# Reading a nanobody interface on a Buchnera BolA protein

An asparagine sits in a loop between a helix and a strand of the BolA family transcriptional regulator from Buchnera aphidicola. This loop and its surroundings form the site for a nanobody. All structures and outcomes here are computed predictions, and none has been measured.

Target sequence: MIIKKIKDILTSVLNVQIIKVFNQSKKHKLSSNYSHIKIVVVSDDFVNYNLLKRHKKIYHLLSECITQYKIHGIALHTYTIYEWKSKINKNLFSPKCIK

Starting nanobody: QVQLVESGGGLVQPGGSLRLSCAASGSISSIYTMGWYRQAPGEQRESVASMNAAGRTRYADSVKGRFTISRDNAKNTVALQMNSLKPEDTAVYYCHASIEVNDNYDPYWGQGTQVTVSS

Modelled complex:
Amino acid sequence: MIIKKIKDILTSVLNVQIIKVFNQSKKHKLSSNYSHIKIVVVSDDFVNYNLLKRHKKIYHLLSECITQYKIHGIALHTYTIYEWKSKINKNLFSPKCIK
Amino acid sequence: QVQLVESGGGLVQPGGSLRLSCAASGSISSIYTMGWYRQAPGEQRESVASMNAAGRTRYADSVKGRFTISRDNAKNTVALQMNSLKPEDTAVYYCHASIEVNDNYDPYWGQGTQVTVSS
């Protein structure tokens, strides 16, 4: 399965804290096998990496998978643990008033 | 339900050693990253060391050469050997694990164990 394969590849090379992978292709188009994949990765391997370096690393790791499954687009969301906490607020501070 | 149980904290003099241990238990499909974070009063929680299931390690620069992470995948345990301890290492140390539950890897945290380095 493509979702499991992507998770397996990324978790074998990165020390991830969170990984979520969504196959969104079926929701939008009937004619394409794989038009859109969304990936959320939280890892402190990204400390000292700007967004470009993070995304380049992930595309490199997935290059064989992209070809094999004919993936047309990947929406990457990459965070350190600190960045993730700042975005979502943890169980200590539930975001009651959003934003 | 998943539970992380830490042990091994305490009071030690500068230059001393401590060994932290953490065991994960409960309904676990798999564990990917295990590791240690620490938080001093008034500071943000910071990564200390981690190891993925394949054995890849990561250390904060401030602990390289002094701390060693080890992991027993069969027992779902992680340990941190802390040598040459300094007052700056004083913090609450938290066990962390990225654990698969219902097809997602999410972070789980222990309750923390106090490490105090003081004469």
């Amino acid at each position: 399965m493509i979702i499991k394969k992507i998770k397996d590849i990324l978790t074998s090379v990165l020390n991830v804290q969170i990984i979520k992978v969504f196959n969104q292709s079926k929701k939008h188009k009937l004619s394409s096998n794989y038009s859109h994949i969304k990936i959320v990765v939280v890892s402190d391997d990204f400390v000292n990496y700007n967004l470009l370096k993070r995304h380049k690393k992930i595309y490199h790791l997935l290059s064989e998978c992209i070809t094999q499954y004919k993936i047309h687009g990947i929406a990457l969301h990459t965070y350190t643990i600190y960045e993730w906490k700042s975005k979502i607020n943890k169980n200590l501070f539930s975001p009651k008033c959003i934003k | 339900q998943v539970q992380l149980v830490e042990s091994g904290g305490g009071l030690v003099q500068p230059g001393g050693s401590l060994r932290l241990s953490c065991a994960a238990s409960g309904s676990i499909s798999s564990i990917y990253t295990m590791g240690w974070y620490r938080q001093a009063p008034g500071e943000q929680r910071e990564s200390v060391a981690s190891m993925n299931a394949a054995g890849r390690t990561r250390y904060a620069d401030s602990v390289k050469g002094r701390f060693t992470i080890s992991r027993d995948n069969a027992k779902n345990t992680v340990a941190l050997q802390m040598n040459s301890l300094k007052p700056e290492d004083t913090a609450v140390y938290y066990c962390h694990a990225s654990i698969e539950v219902n097809d997602n890897y999410d972070p789980y945290w222990g309750q923390g164990t106090q490490v105090t380095v003081s004469s």

Numbering runs sequentially along each chain, without an antibody scheme. The asparagine is target N15, which meets the nanobody's CDR1 and CDR2 loops, while CDR3 lies along target strand residues Q17 to K20. Every mutation is in the nanobody, and each mutant is compared with its parent, the best design so far.

## S50Q

With S50Q, the modelled complex seems more loosely bound. S50 in CDR2 hydrogen bonds to target N15, whereas the mutant cannot be placed reliably. Glutamine is also polar, but may be too long for this space. The mutation is dropped.

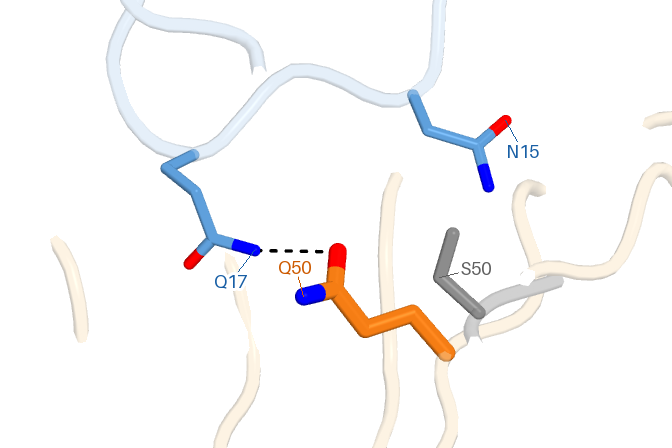
S50Q beside target N15 and Q17, with the old side chain gray, the new one orange and target residues blue. In every panel, a dashed line is a polar contact in that particular model; the text goes by what most predictions agree on, which may be fewer bonds.

## N52V and R58Y

With N52V and R58Y, the predicted hold on the target loosens. In the parent's CDR2, N52 hydrogen bonds to target N15, while R58 bonds to the target's D44 backbone and forms a salt bridge with D45. The mutant, whose pose is uncertain, gives up both an amide and a charge. Either could matter, and neither mutation is kept.

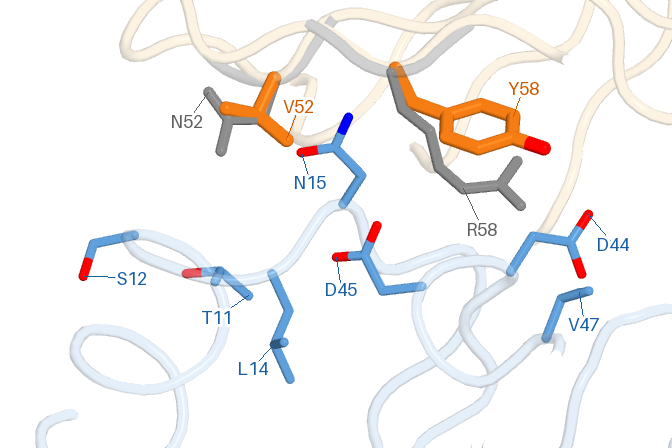
N52V and R58Y laid onto the parent's pose, near target N15, D44 and D45.

## N104W and D106L

Judged against the parent, N104W with D106L confers diminished predicted binding. In CDR3, N104 only grazes the target, but D106 pairs with target K20. No dependable pose emerges. Leucine cannot form that salt bridge, and tryptophan may add awkward bulk, so the cause is ambiguous. The parent stays.

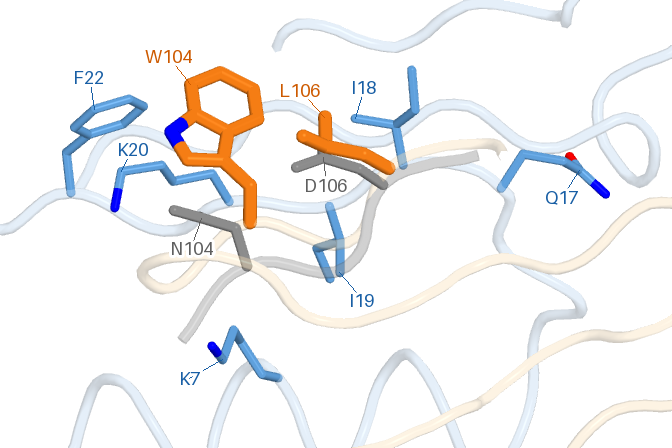
N104W and D106L near target K7, I19 and K20.

## P107A

Relative to the parent, P107A makes the predicted interaction neither appreciably stronger nor weaker. Both residues rest against target I18, and alanine, which has the backbone NH that proline lacks, adds a backbone hydrogen bond with target Q17. The ring appears dispensable, but the mutation is not adopted here.

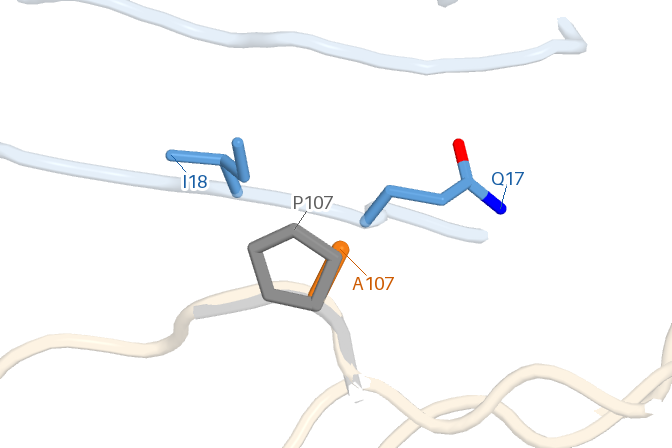
P107A beside target Q17 and I18.

## T33N and T57Y

The nanobody is altered by T33N and T57Y, and its computed grip loosens. T33 in CDR1 lies against target N15 and hydrogen bonds to the V16 backbone; T57 in CDR2 merely brushes N15. The mutant's position is unresolved. Losing the closely engaged threonine is a plausible but unisolated cause, and both mutations are discarded.

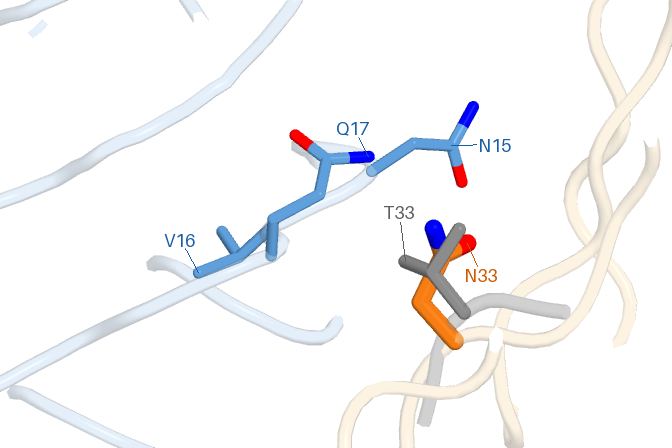
T33N near target N15, V16 and Q17.

## T33Q and P107L

For T33Q with P107L, predicted binding deteriorates. No trustworthy pose is found, so neither is kept. Glutamine may overreach the target V16 backbone that T33 bonds to, or leucine may crowd target I18. Both amide replacements of T33 accompany losses, though neither comes alone.

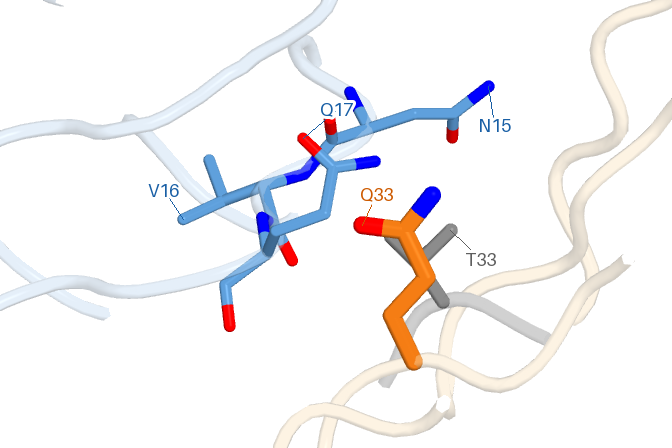
T33Q near target N15, V16 and Q17.

## Y32N

With Y32N, the modelled complex seems more tightly bound. Y32 in CDR1 hydrogen bonds to the backbone of target T11 and S12. Asparagine gives up those bonds but still touches T11, and nanobody E100 gains a salt bridge with target K7. Removing the ring may let the loops settle better against the helix. This mutant becomes the parent.

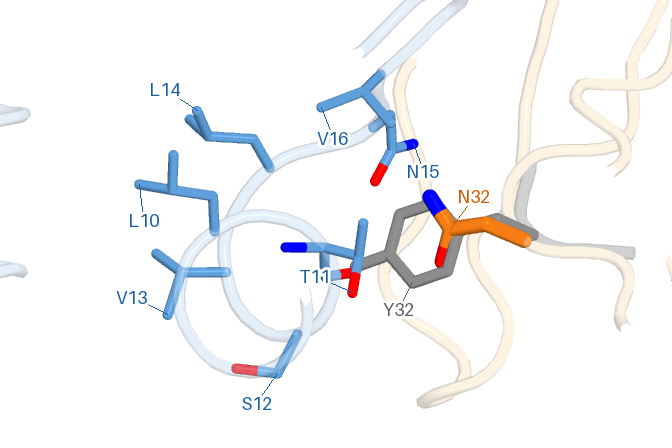
Y32N beside target T11, S12 and their neighbors.

## R56W and Y105F

With R56W and Y105F, the predicted hold loosens sharply. R56 in CDR2 hydrogen bonds to target N15 and the V13 backbone, and pairs with D45. Y105 in CDR3 touches target T11 and I19, bonding to the latter through its backbone. The mutant has no reliable pose. Phenylalanine preserves the ring, so the lost arginine is the likelier cause. Neither is retained.

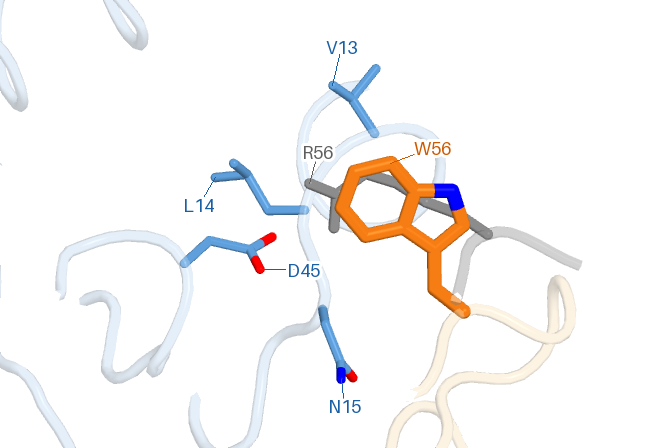
R56W near target V13, N15 and D45.

## R58N and S98V

Judged against the parent, R58N with S98V confers greatly diminished predicted binding. Asparagine cannot replace R58's salt bridge to target D45, and valine lacks the hydroxyl with which S98 in CDR3 can bond to the target backbone at V16 and Q17. With the pose uncertain, the two effects cannot be separated. The parent stands.

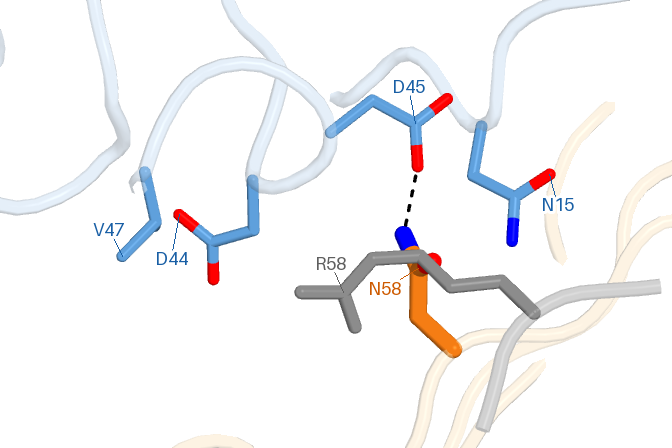
R58N near target N15, D44 and D45.

## N32M and N52L

Relative to the parent, N32M with N52L makes the predicted interaction much weaker. N32 touches target T11, while N52 in this parent hydrogen bonds to N15 and to the backbone of T11, S12 and L14. The mutant is not placed with confidence. Leucine's inability to serve those polar groups may explain the loss, although methionine could contribute. Both are dropped.

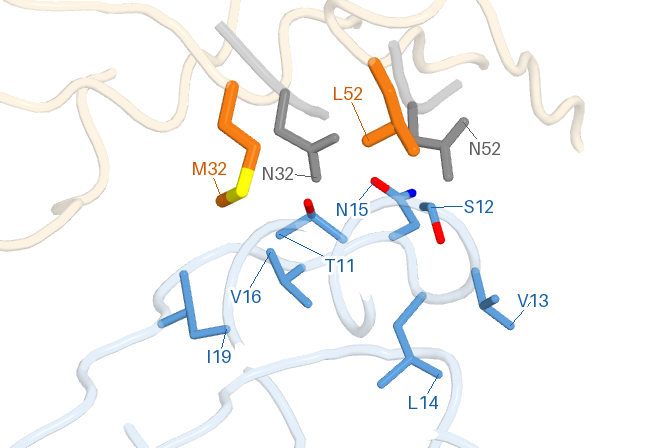
N32M and N52L near target T11, S12, L14 and N15.

## N52S and P107F

The nanobody is altered by N52S and P107F, and its computed grip slackens. Serine loses N52's hydrogen bonds and scarcely reaches target N15. F107 spreads across target Q17, I18 and I81, while nanobody H96 loses contact with Q17. The broader contact apparently cannot offset these losses, and the parent is kept.

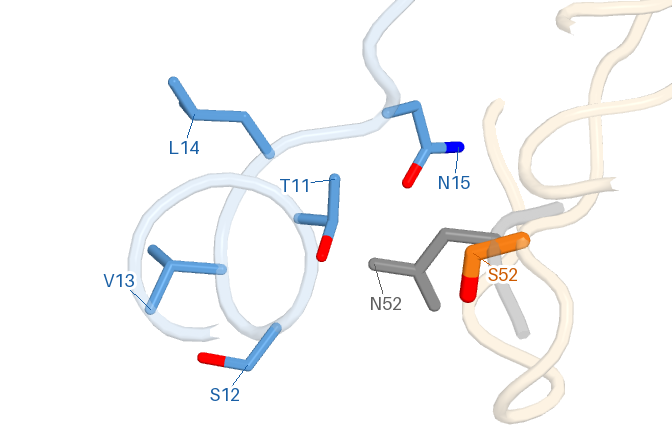
N52S beside target T11, S12, L14 and N15.

## R56E and D103Y

For R56E with D103Y, predicted binding declines. Y103 in CDR3 keeps the backbone hydrogen bond to target K7. E56 retains only its backbone bond to target N15, losing the V13 bond and the D45 salt bridge. Nanobody N52 also loses target S12, and R58 leaves D44 while gaining contact with N15. An acid near D45 plausibly unsettles CDR2. Neither mutation is kept.

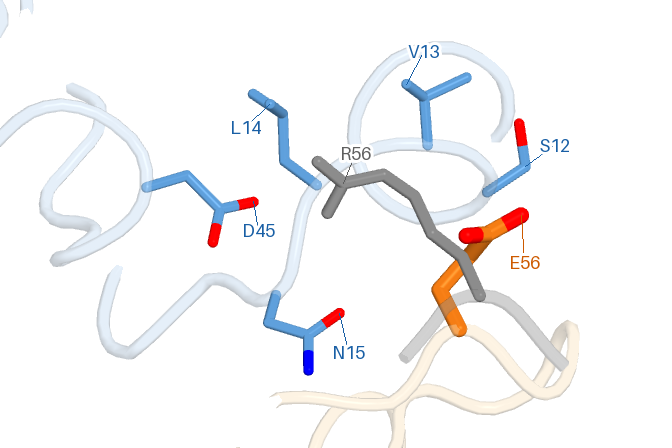
R56E near target V13, N15 and D45.

## N52S and Y105E

With N52S and Y105E, the modelled complex seems far more loosely bound. Its geometry is uncertain. Serine again shortens position 52, while glutamate puts a charge where Y105's ring meets target T11 and the hydrophobic I19. That mismatch may deepen the loss, and the pair is discarded.

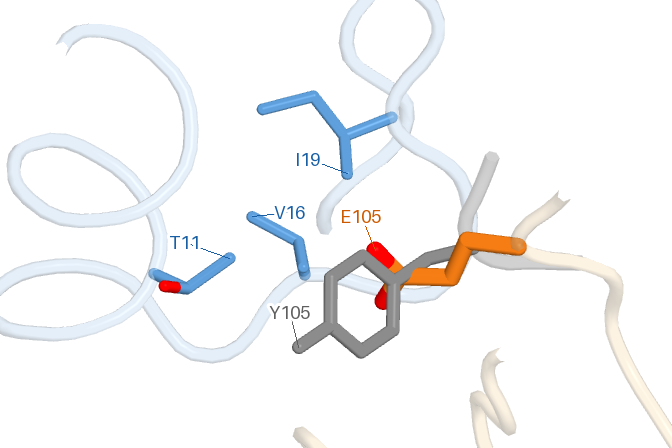
Y105E laid onto the parent's pose, near target T11, V16 and I19.

## A53Y and P107A

With A53Y and P107A, the predicted hold tightens. A107 keeps proline's contact with target I18, and position 53 in CDR2 makes no consistent target contact before or after, so the contacts leave the gain unexplained. P107A alone is roughly neutral in the starting design, which hints at a role for tyrosine without isolating it. Both mutations enter the parent.

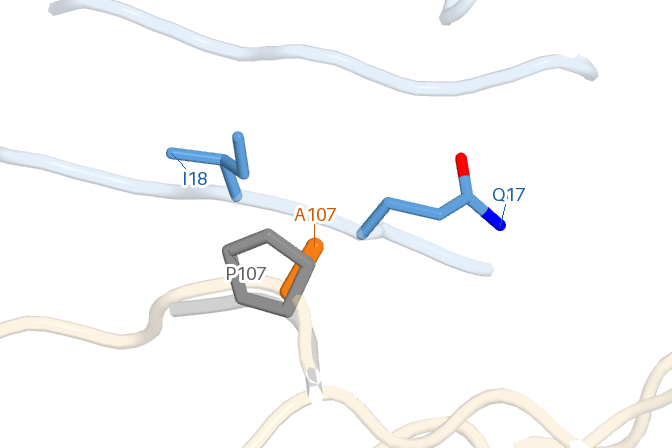
P107A beside target Q17 and I18.

## N52D

Judged against the parent, N52D confers severely diminished predicted binding. No credible pose remains. Aspartate is nearly the same shape as asparagine, but is negatively charged and has no side-chain hydrogen bond donor. This suggests that N52 donates to backbone carbonyls among target T11, S12 and L14, which would repel an acid. The asparagine stays.

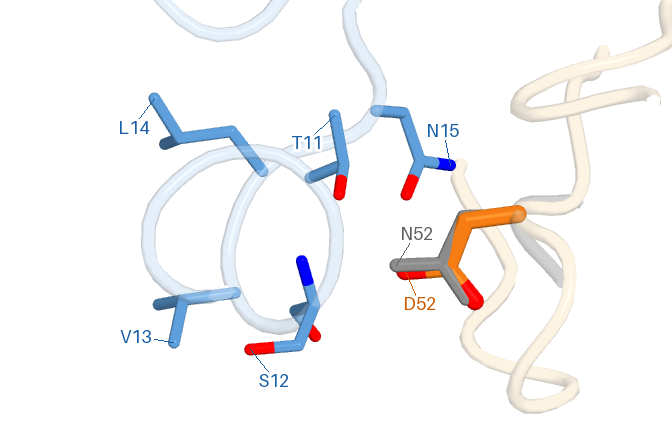
N52D laid onto the parent's pose, near target T11, S12, L14 and N15.

## N32K

Relative to the parent, N32K makes the predicted interaction stronger. Lysine gives up N32's hydrogen bond to target T11, still lies against that residue, and forms a salt bridge with target D8. Nanobody N104 gains a bond to the target V21 backbone, while E100 loses its pairing with K7. A long, positive side chain seems to suit this stretch of helix, and it is kept.

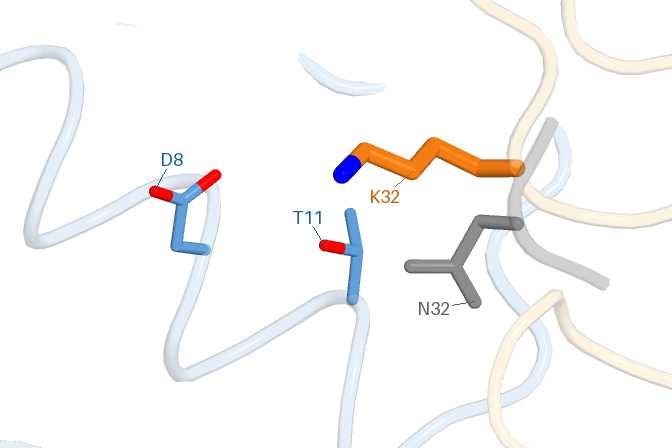
N32K beside target D8 and T11.

## What the target wants

The best design carries Y32K, A53Y and P107A, and is predicted to bind far better than the start. In its confidently modelled interface, Y53 now rests against target T11 and S12.

Final nanobody: QVQLVESGGGLVQPGGSLRLSCAASGSISSIKTMGWYRQAPGEQRESVASMNYAGRTRYADSVKGRFTISRDNAKNTVALQMNSLKPEDTAVYYCHASIEVNDNYDAYWGQGTQVTVSS

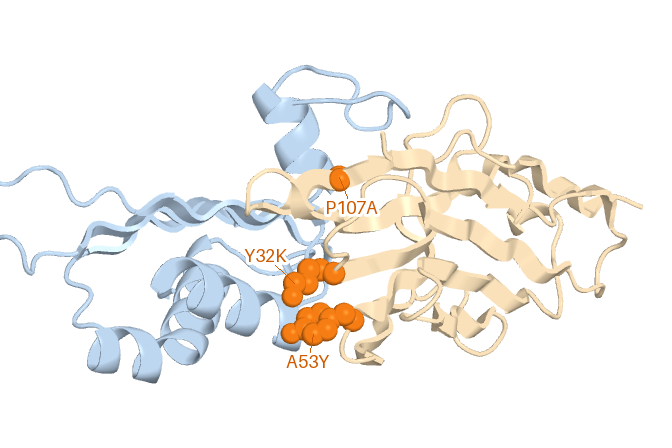
The final complex, with the target pale blue, the nanobody pale orange and side chains that differ from the start as orange spheres.

The predictions favor compact polar side chains around target N15: nanobody T33, S50 and N52. Single mutations argue directly against glutamine at 50 and, most strongly, aspartate at 52; every other replacement of N52 also accompanies a loss.

They favor positive charge opposite the target's acids, with K32 facing D8, and R56 and R58 facing D45. Along the target strand, they favor keeping S98's hydroxyl near V16 and Q17, Y105's ring against I19, D106's charge beside K20, and a small residue at 107 against I18. Support for the arginines, T33, S98, Y105 and D106 comes from paired mutations and is less certain. Framework Y37 and Q44 meet target I81 and Y82 but are never varied.

Above all, the predictions favor preserving the polar network around N15, and avoiding acidic, hydrophobic or overlong replacements for the side chains that form it.